# Editing an antibody against a Neisseriaceae HMA domain

Target, an HMA domain-containing protein from Neisseriaceae: MSQSKMTITGLSNKADADKVAENTASVVGVKFVNVNYEQGFAIITHGDDFDAEAFKAAVNNLGFTAA

Starting antibody Fv: VH: QVQLVESGGGLIQPGGSLRLSCAASGFTFSKYFMSWVRQAPGKGLEWVSVIFVDGDTYYADSVKGRFTISRDNSKNTLYLQMNSLRAEDTAVYYCARNSPGGLGMRYWGQGTLVTVSS VL: QSALTQPPSASGSPGQSVTISCTGTSSDFDELEFVSWYQQHPGKAPKLMIYEDSERPSGVPDRFSGSKSGNTASLTVSGLQAEDEADYYCSSVKPLEIEVVFGGGTKLTVL

Predicted complex (target, then binder):
């Protein structure tokens, strides 16, 4: 199990953070998604099969920007 | 509106097996990872198992190899198969829906009692 | 199973504030270990009061607040009311181990 940090811009409140976590839970390899909306990042706990590009795409599809 | 209802508890002898069910409603079941938590009479809470959205499962050491968590998204139902039951497995078993991304257990059922006794 | 340390009891009078502590045995204090707090009345299921150290679910009164500093998390209940009399459990997650641990519980009495 590993962790990755990903910058996410456009988050305004806890509801935005929860939306990201809810809509990224199905991404391959994802276990936990802890989103800090105040500082604009997510900590992703994941397996070796983690699809980081699918994660970014899911975030972008919600109207936020993942880097 | 979110509702979780456990069933399948009862009295069983040591070495026996039980299957618990948790019927879910009021939310898109397949989008959330789910947990089992137990509470022995007069004791505190003990985490038992989790099943993630991708289907991966994890267990507390005390039940590993004896208990199996599973889900059927078409029936909105979470399961716990409990084998090789021991007296120390006696508890109220709760199913819970975890918060997305956070590890809080936002919604809980009312529990089902499992008693393992001769 | 490793447990978080909570005082077995706490008390306060109506209108006062009470703080319940939750202390881990690990020296790992990074942002990756998140604390939740649960309230449980007798015969009832636990109710989530705080998650991710300090976040309050909708429907939980703002007189419940959570904080974490060092290896200790705290639940503060201000403006105590009779219905706050319950057992309170902290929990923490070790994300890399996929392990959830609970504290032993604190019985809060409202005098």
């Amino acid at each position: 199990m590993s962790q990755s940090k990903m910058t996410i811009t456009g988050l305004s409140n806890k509801a935005d953070a929860d939306k990201v976590a809810e809509n990224t839970a199905s991404v391959v390899g994802v276990k936990f998604v802890n989103v800090n909306y105040e500082q604009g990042f997510a900590i992703i706990t994941h397996g070796d099969d983690f699809d980081a590009e699918a994660f970014k795409a899911a975030v972008n599809n919600l109207g936020f920007t993942a880097a | 509106q979110v509702q979780l209802v456990e069933s399948g508890g009862g009295l069983i002898q040591p070495g026996g097996s039980l299957r618990l069910s948790c019927a879910a409603s009021g939310f898109t079941f397949s989008k959330y990872f789910m947990s089992w938590v137990r509470q022995a009479p007069g004791k505190g809470l003990e985490w038992v198992s989790v099943i993630f959205v991708d289907g991966d499962t994890y267990y507390a050491d005390s039940v590993k190899g004896r208990f199996t968590i599973s889900r059927d998204n078409s029936k909105n139902t979470l399961y716990l198969q409990m084998n090789s039951l021991r007296a120390e497995d006696t508890a109220v078993y709760y199913c819970a829906r975890n918060s997305p991304g956070g590890l809080g257990m936002r919604y809980w059922g009312q529990g089902t009692l499992v008693t393992v006794s001769s | 199973q490793s447990a978080l340390t909570q005082p077995p009891s706490a008390s306060g009078s109506p209108g006062q504030s009470v703080t319940i502590s939750c202390t881990g045995t690990s020296s790992d204090f990074d942002e990756l270990e998140f604390v939740s707090w649960y309230q449980q009345h007798p015969g009832k299921a636990p109710k989530l009061m705080i998650y991710e150290d300090s976040e309050r679910p909708s429907g939980v009164p703002d007189r419940f607040s959570g904080s974490k500093s060092g290896n200790t998390a705290s639940l503060t209940v201000s403006g105590l009311q009779a219905e706050d009399e319950a057992d309170y459990y902290c929990s923490s997650v070790k994300p890399l181990e996929i392990e959830v641990v609970f504290g032993g519980g604190t019985k809060l009495t409202v005098l």

The site spanned the target's helical residues K14, D18 and A21–N23, its K31–N34 strand, neighbouring strand residues Q3 and T45, and loop residues including M1, A25, S26 and G29. Numbering is sequential along each chain, not by an antibody scheme.

Nothing here was made or tested, so every structure and binding effect is a prediction. Each step edited the parent sequence, the best design so far, and was compared with it.

## Step 1

Heavy-chain D56T + G102V + light-chain F34L altered a salt bridge to target K31 and two contacts with target N34, the glycine's only marginal. Predicted affinity fell, and the parent sequence stayed.

The valine and leucine kept similar contacts, while the threonine hydrogen-bonded to target K31. Trading a charge pair for a neutral bond may explain the loss.

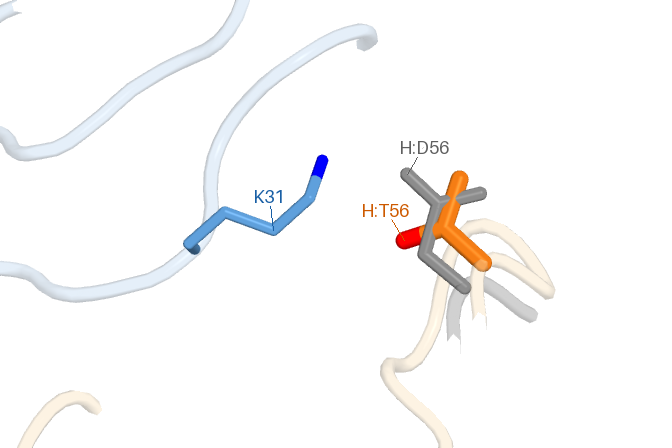
Heavy-chain D56T beside target K31, with the old side chain gray, the new one orange and the target blue. Only one of the repeated predictions is pictured each time, with dashes for its possible hydrogen bonds; the text follows the consensus of the predictions, so the two can differ.

## Step 2

In heavy-chain D54Y + light-chain Y51F + E55M, the aspartate had paired with target K31. Both light-chain residues had rested against target K14, the tyrosine also hydrogen-bonding to target D18.

The set was predicted to diminish binding sharply and was dropped. No reliable pose emerged, but removing two acids beside target lysines was plausibly costly.

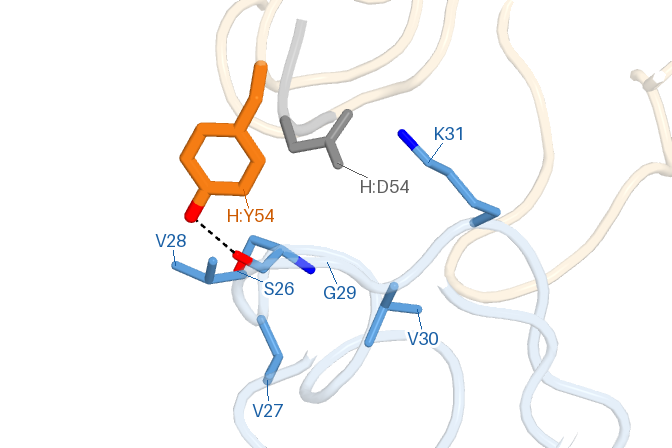
Heavy-chain D54Y with target S26–K31.

## Step 3

Heavy-chain Y32T + G101P + L103R replaced residues that, respectively, touched target E22, made a backbone hydrogen bond to target N34 and packed against target F32. Predicted affinity fell steeply, leaving the parent sequence in place.

The threonine lost contact. The proline, which has no backbone NH, lay against target A25, K31 and F32 without the hydrogen bond. The arginine paired with target D18 but approached the like-charged target K14. Heavy-chain F33 also left target F32, suggesting disrupted packing around that ring.

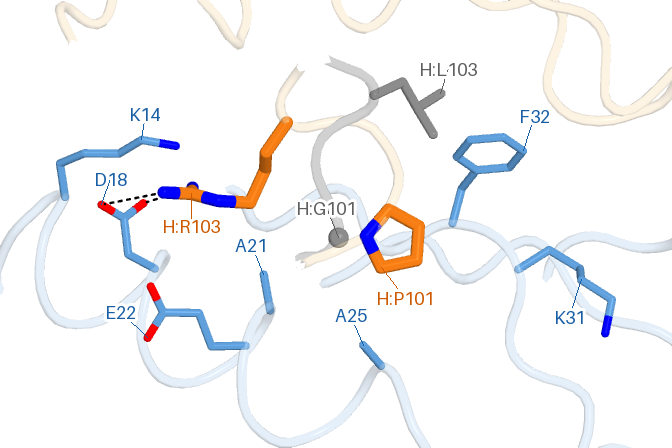
Heavy-chain G101P + L103R with target K14, D18, A25, K31 and F32, the old binder laid onto the new pose.

## Step 4

Heavy-chain F33W + F52Y + light-chain P95V changed three residues touching target F32. Heavy-chain F52 had also met target K31, and the proline target T45. Predicted affinity rose, and this became the parent sequence.

The tryptophan hydrogen-bonded to the target's A25 backbone and packed against its A25, V30 and K31. The tyrosine bonded to the target's K31 backbone, while the valine kept the proline's contacts. Heavy-chain D54 and G101 gained bonds to the backbone of target G29 and V33, respectively. Both new rings carry a hydrogen-bond donor that phenylalanine lacks, which probably suited this exposed backbone.

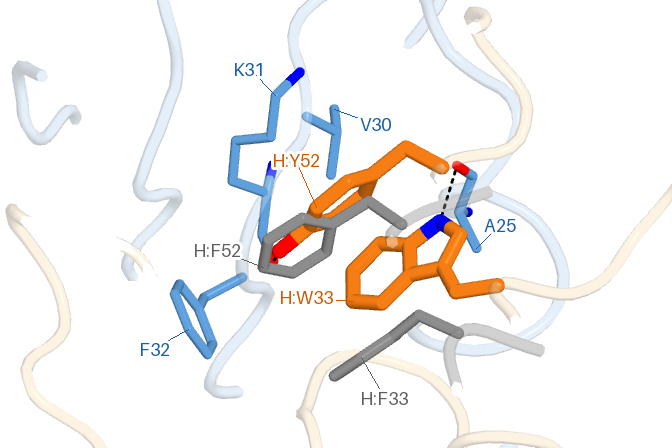
Heavy-chain F33W + F52Y with target A25, V30, K31 and F32.

## Step 5

Before heavy-chain K31R + G104D + light-chain L96F, the lysine grazed target A25, the glycine had no steady contact and the leucine touched target M1. The combination was predicted to boost binding and was carried forward.

The phenylalanine covered target M1 and Q3, the arginine brushed target E22, N23 and S26, and the aspartate stayed clear. Heavy-chain W33 reached target F32, although light-chain I98 left it and light-chain Y51 lost its bond to target D18. These mixed changes singled out no cause.

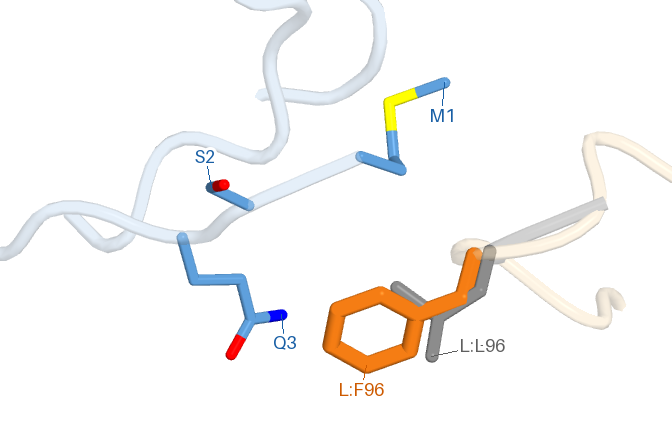
Light-chain L96F with target M1, S2 and Q3.

## Step 6

Heavy-chain Y52H + Y58L + light-chain F96N exchanged both tyrosines flanking target K31 and the ring on target M1 and Q3. A large fall in predicted affinity ruled the variant out.

Its pose was too uncertain to read. Smaller side chains may have left the target lysine poorly enclosed and its backbone without a partner.

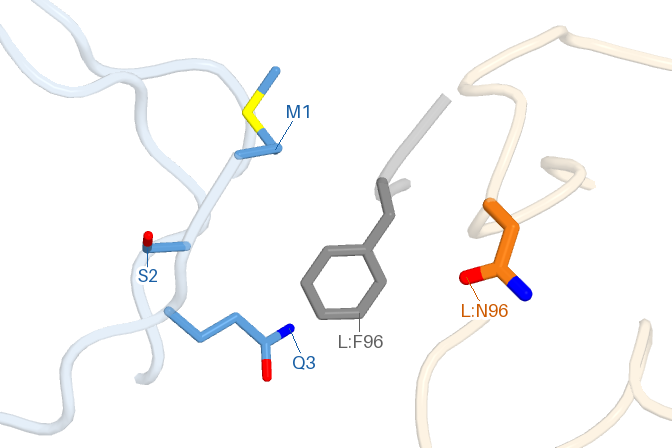
Light-chain F96N with target M1–Q3, the variant laid onto the earlier design's pose.

## Step 7

Heavy-chain P100Y + G101I + light-chain F34T involved the proline on target E22, the glycine bonded to target V33 and the ring on target F32 and N34. Predicted affinity fell far below that of the parent sequence, which was retained.

The tyrosine still touched target E22, but the isoleucine met target A21 without the backbone bond, and the threonine lost contact. Added bulk may have pushed CDR-H3 off the target strand.

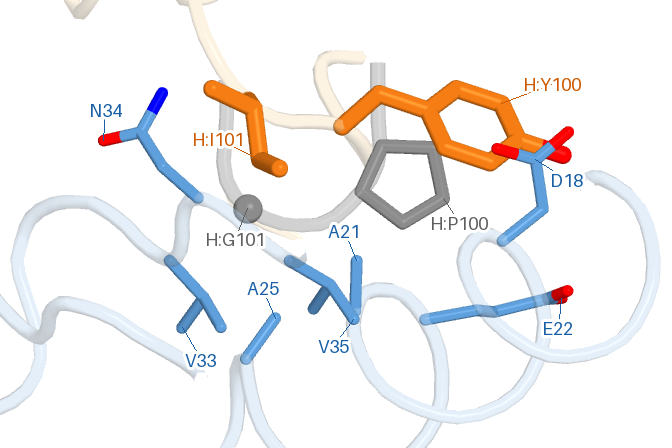
Heavy-chain G101I + P100Y with target A21, E22, V33 and N34.

## Step 8

With heavy-chain R31Q + P100T + light-chain F96N, the outgoing residues were the arginine skimming the target helix, the proline on target E22 and the ring on target M1 and Q3. These edits were predicted to diminish binding greatly and were discarded.

The glutamine lost contact, the threonine stayed on target E22 and the asparagine only grazed target M1. Heavy-chain W33 and D54 lost their bonds to target backbone, suggesting that the disturbance spread.

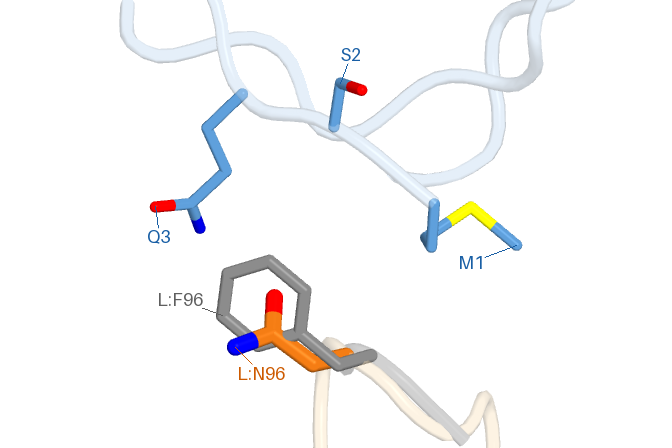
Light-chain F96N beside target M1, S2 and Q3.

## Step 9

Heavy-chain V53T + S99R + light-chain F96L changed a valine on target S26, a serine without steady contact and the ring on target M1 and Q3. Predicted affinity rose, giving a new parent sequence.

The threonine stayed on target S26, the new arginine made no steady contact and the restored leucine touched target Q3. Heavy-chain R31 gained a backbone hydrogen bond to target S26. A polar threonine may suit that serine, though no edit was isolated. The light-chain ring appeared dispensable.

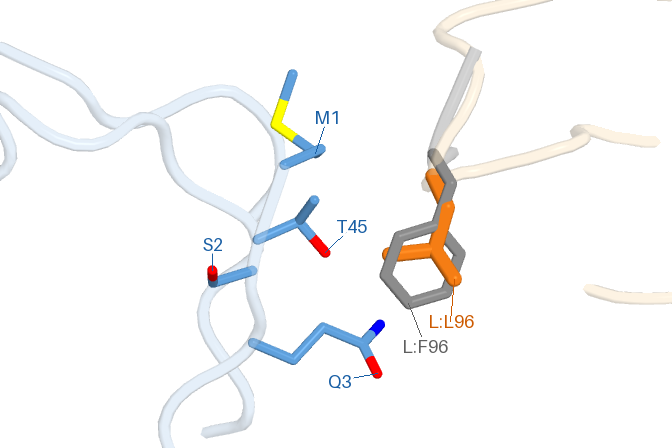
Light-chain F96L with target M1, S2, Q3 and T45.

## Step 10

Heavy-chain Y52H + Y58W + light-chain L96E again replaced the tyrosines around target K31, the second also touching target M1, along with the leucine on target Q3. Predicted affinity fell heavily, so the parent sequence stood.

No dependable pose was found. Heavy-chain Y52H was shared with step 6, making it a suspect, although both steps also changed heavy-chain Y58 and put a polar residue at light-chain 96.

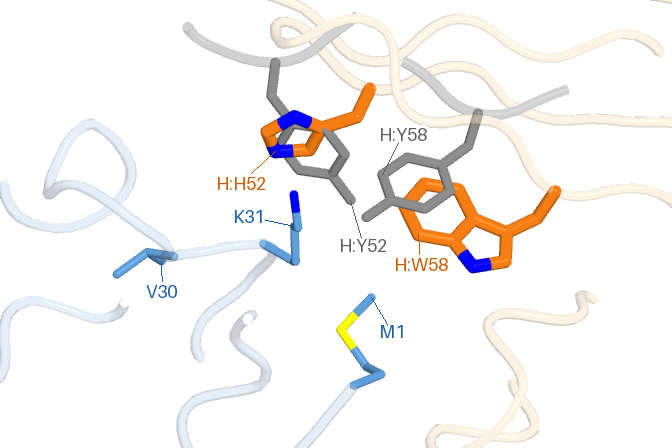
Heavy-chain Y52H + Y58W with target M1, V30 and K31.

## Step 11

Heavy-chain R31V + G101H + light-chain V95A replaced residues bonded to target S26 and V33, and the valine on target F32 and T45. The variant was set aside after a steep fall in predicted affinity.

The new valine lost contact, the alanine merely brushed target Q3 and T45, and the histidine lay against target E22 and A25 without the strand bond. Heavy-chain W33 lost target A25 and V30, perhaps crowded out by the histidine.

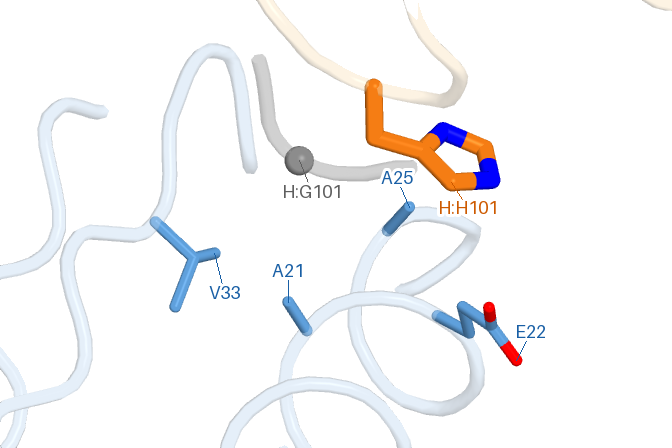
Heavy-chain G101H with target A21, E22, A25 and V33.

## Step 12

Light-chain D30G + K94D + V95P changed two residues without steady contacts and the valine on target F32 and T45. Predicted affinity held about level, and the parent sequence was kept.

The proline matched the valine's contacts, and the other two stayed clear. Tolerance of this reversal suggested that step 4 owed more to its heavy-chain edits.

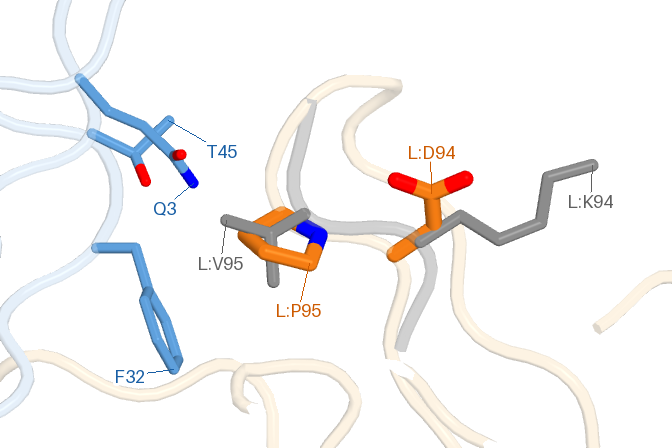
Light-chain V95P + K94D with target Q3, F32 and T45.

## Step 13

In heavy-chain T53I + P100I + light-chain E52V, the old residues had touched target S26, touched target E22 and formed a salt bridge with target K14, respectively. Together the edits were predicted to diminish binding severely and were not kept.

Both isoleucines preserved those contacts, but the valine only grazed target N34. Heavy-chain R31 and W33 also lost their hydrogen bonds. The missing charge pair and extra bulk could each have contributed.

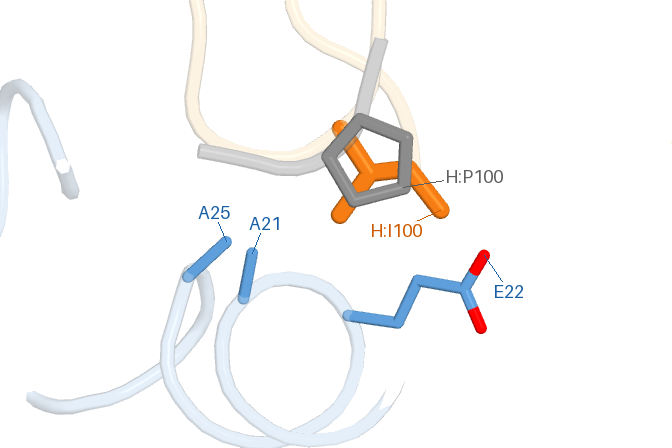
Heavy-chain P100I with target A21, E22 and A25.

## Step 14

Of the residues changed by heavy-chain P100A + M105F + light-chain E99R, only the proline had a steady contact, with target E22. Predicted affinity barely moved, and the parent sequence remained.

The alanine kept that contact, and the others made none. Heavy-chain Y32 gained a hydrogen bond to target E22, possibly offsetting the one heavy-chain R31 lost to target S26.

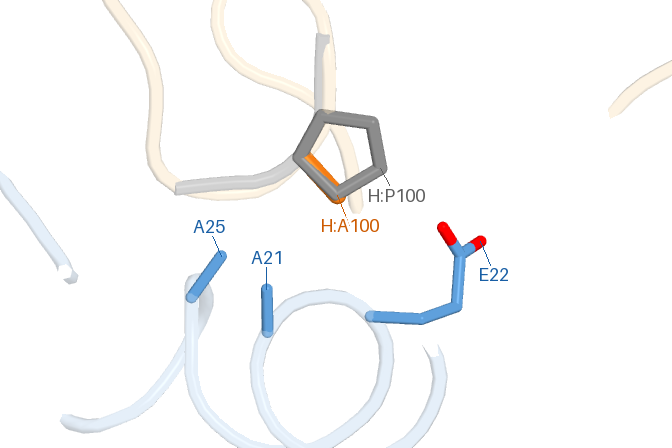
Heavy-chain P100A with target A21, E22 and A25.

## Step 15

Heavy-chain P100A + light-chain F29D + D30G combined the same proline edit with changes at two residues that lacked steady contacts. Predicted affinity was again essentially unchanged, so nothing was adopted.

The light-chain pair stayed clear, while the alanine touched target E22 and heavy-chain Y32 bonded to it. Alanine's tolerance, set against the losses accompanying tyrosine, threonine and isoleucine, hinted that this position disfavors bulky or branched side chains.

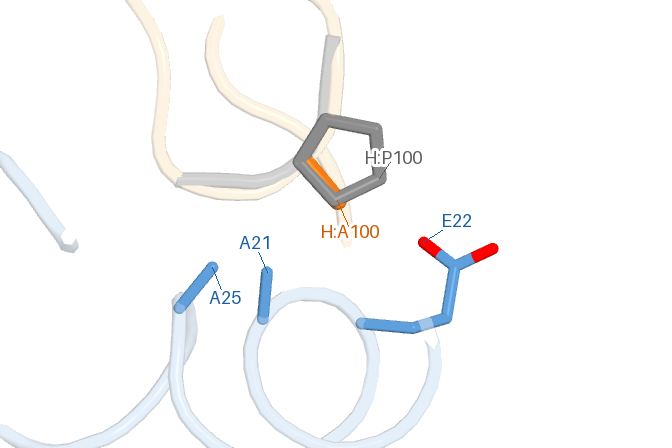
Heavy-chain P100A beside target A21, E22 and A25.

## Step 16

Heavy-chain Y52M + D54E + light-chain V93P replaced the tyrosine bonded to target K31, the aspartate linking target G29 and K31, and a valine grazing target F32. Predicted affinity fell sharply, and the edits were rejected.

No trustworthy pose resulted. Methionine lacks tyrosine's hydroxyl, and glutamate keeps the charge but reaches farther, so either might have upset the fit around target K31.

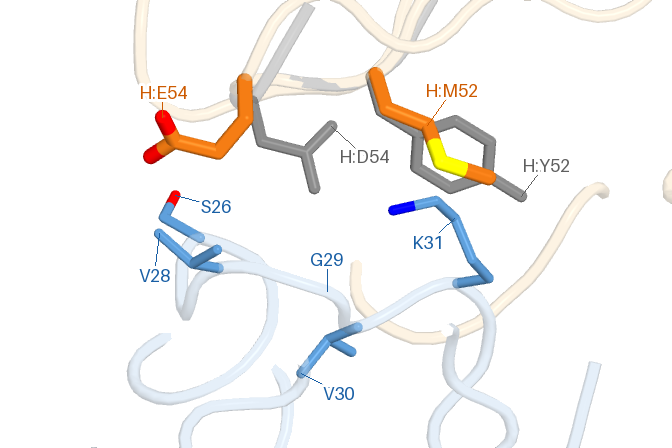
Heavy-chain D54E + Y52M with target S26 and V28–K31, the variant laid onto the earlier design's pose.

## The best design

The design from step 9 finished best, with a confidently modelled interface and predicted affinity far above the start. It carried heavy-chain K31R + F33W + F52Y + V53T + S99R + G104D + light-chain P95V.

Final sequence: VH: QVQLVESGGGLIQPGGSLRLSCAASGFTFSRYWMSWVRQAPGKGLEWVSVIYTDGDTYYADSVKGRFTISRDNSKNTLYLQMNSLRAEDTAVYYCARNRPGGLDMRYWGQGTLVTVSS VL: QSALTQPPSASGSPGQSVTISCTGTSSDFDELEFVSWYQQHPGKAPKLMIYEDSERPSGVPDRFSGSKSGNTASLTVSGLQAEDEADYYCSSVKVLEIEVVFGGGTKLTVL

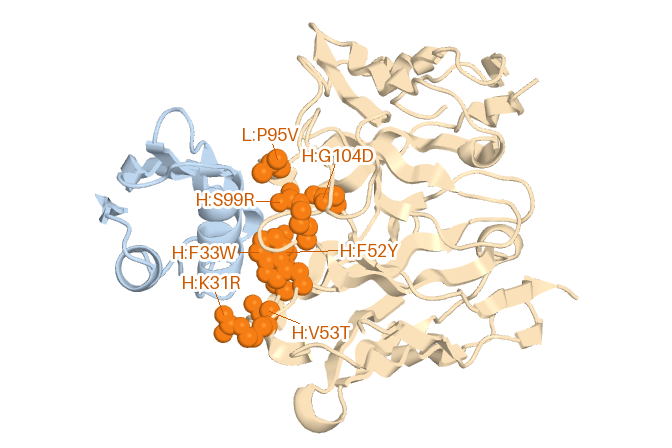
The whole final complex, with the target pale blue, the binder pale orange and side chains that differ from the start as orange spheres.

## What this target wants

Because edits came in groups, these preferences are inferences. The predictions favor hydrogen-bonding aromatics at heavy-chain 33 and 52, facing the backbone of target A25 and K31. They favor surrounding target K31 with heavy-chain D54, D56 and Y58, and pairing target K14 with light-chain E52.

Against the target helix and strand, they favor compact residues: proline or alanine at heavy-chain 100 and glycine at 101. Target F32 suits hydrophobic neighbours, including heavy-chain L103, light-chain F34 and valine or proline at light-chain 95. Leucine or phenylalanine fits light-chain 96, and heavy-chain R31 and T53 fit beside target S26.

The predictions argue against removing the acids paired with target lysines, replacing heavy-chain Y52, giving heavy-chain 101 a side chain, or making light-chain 96 polar.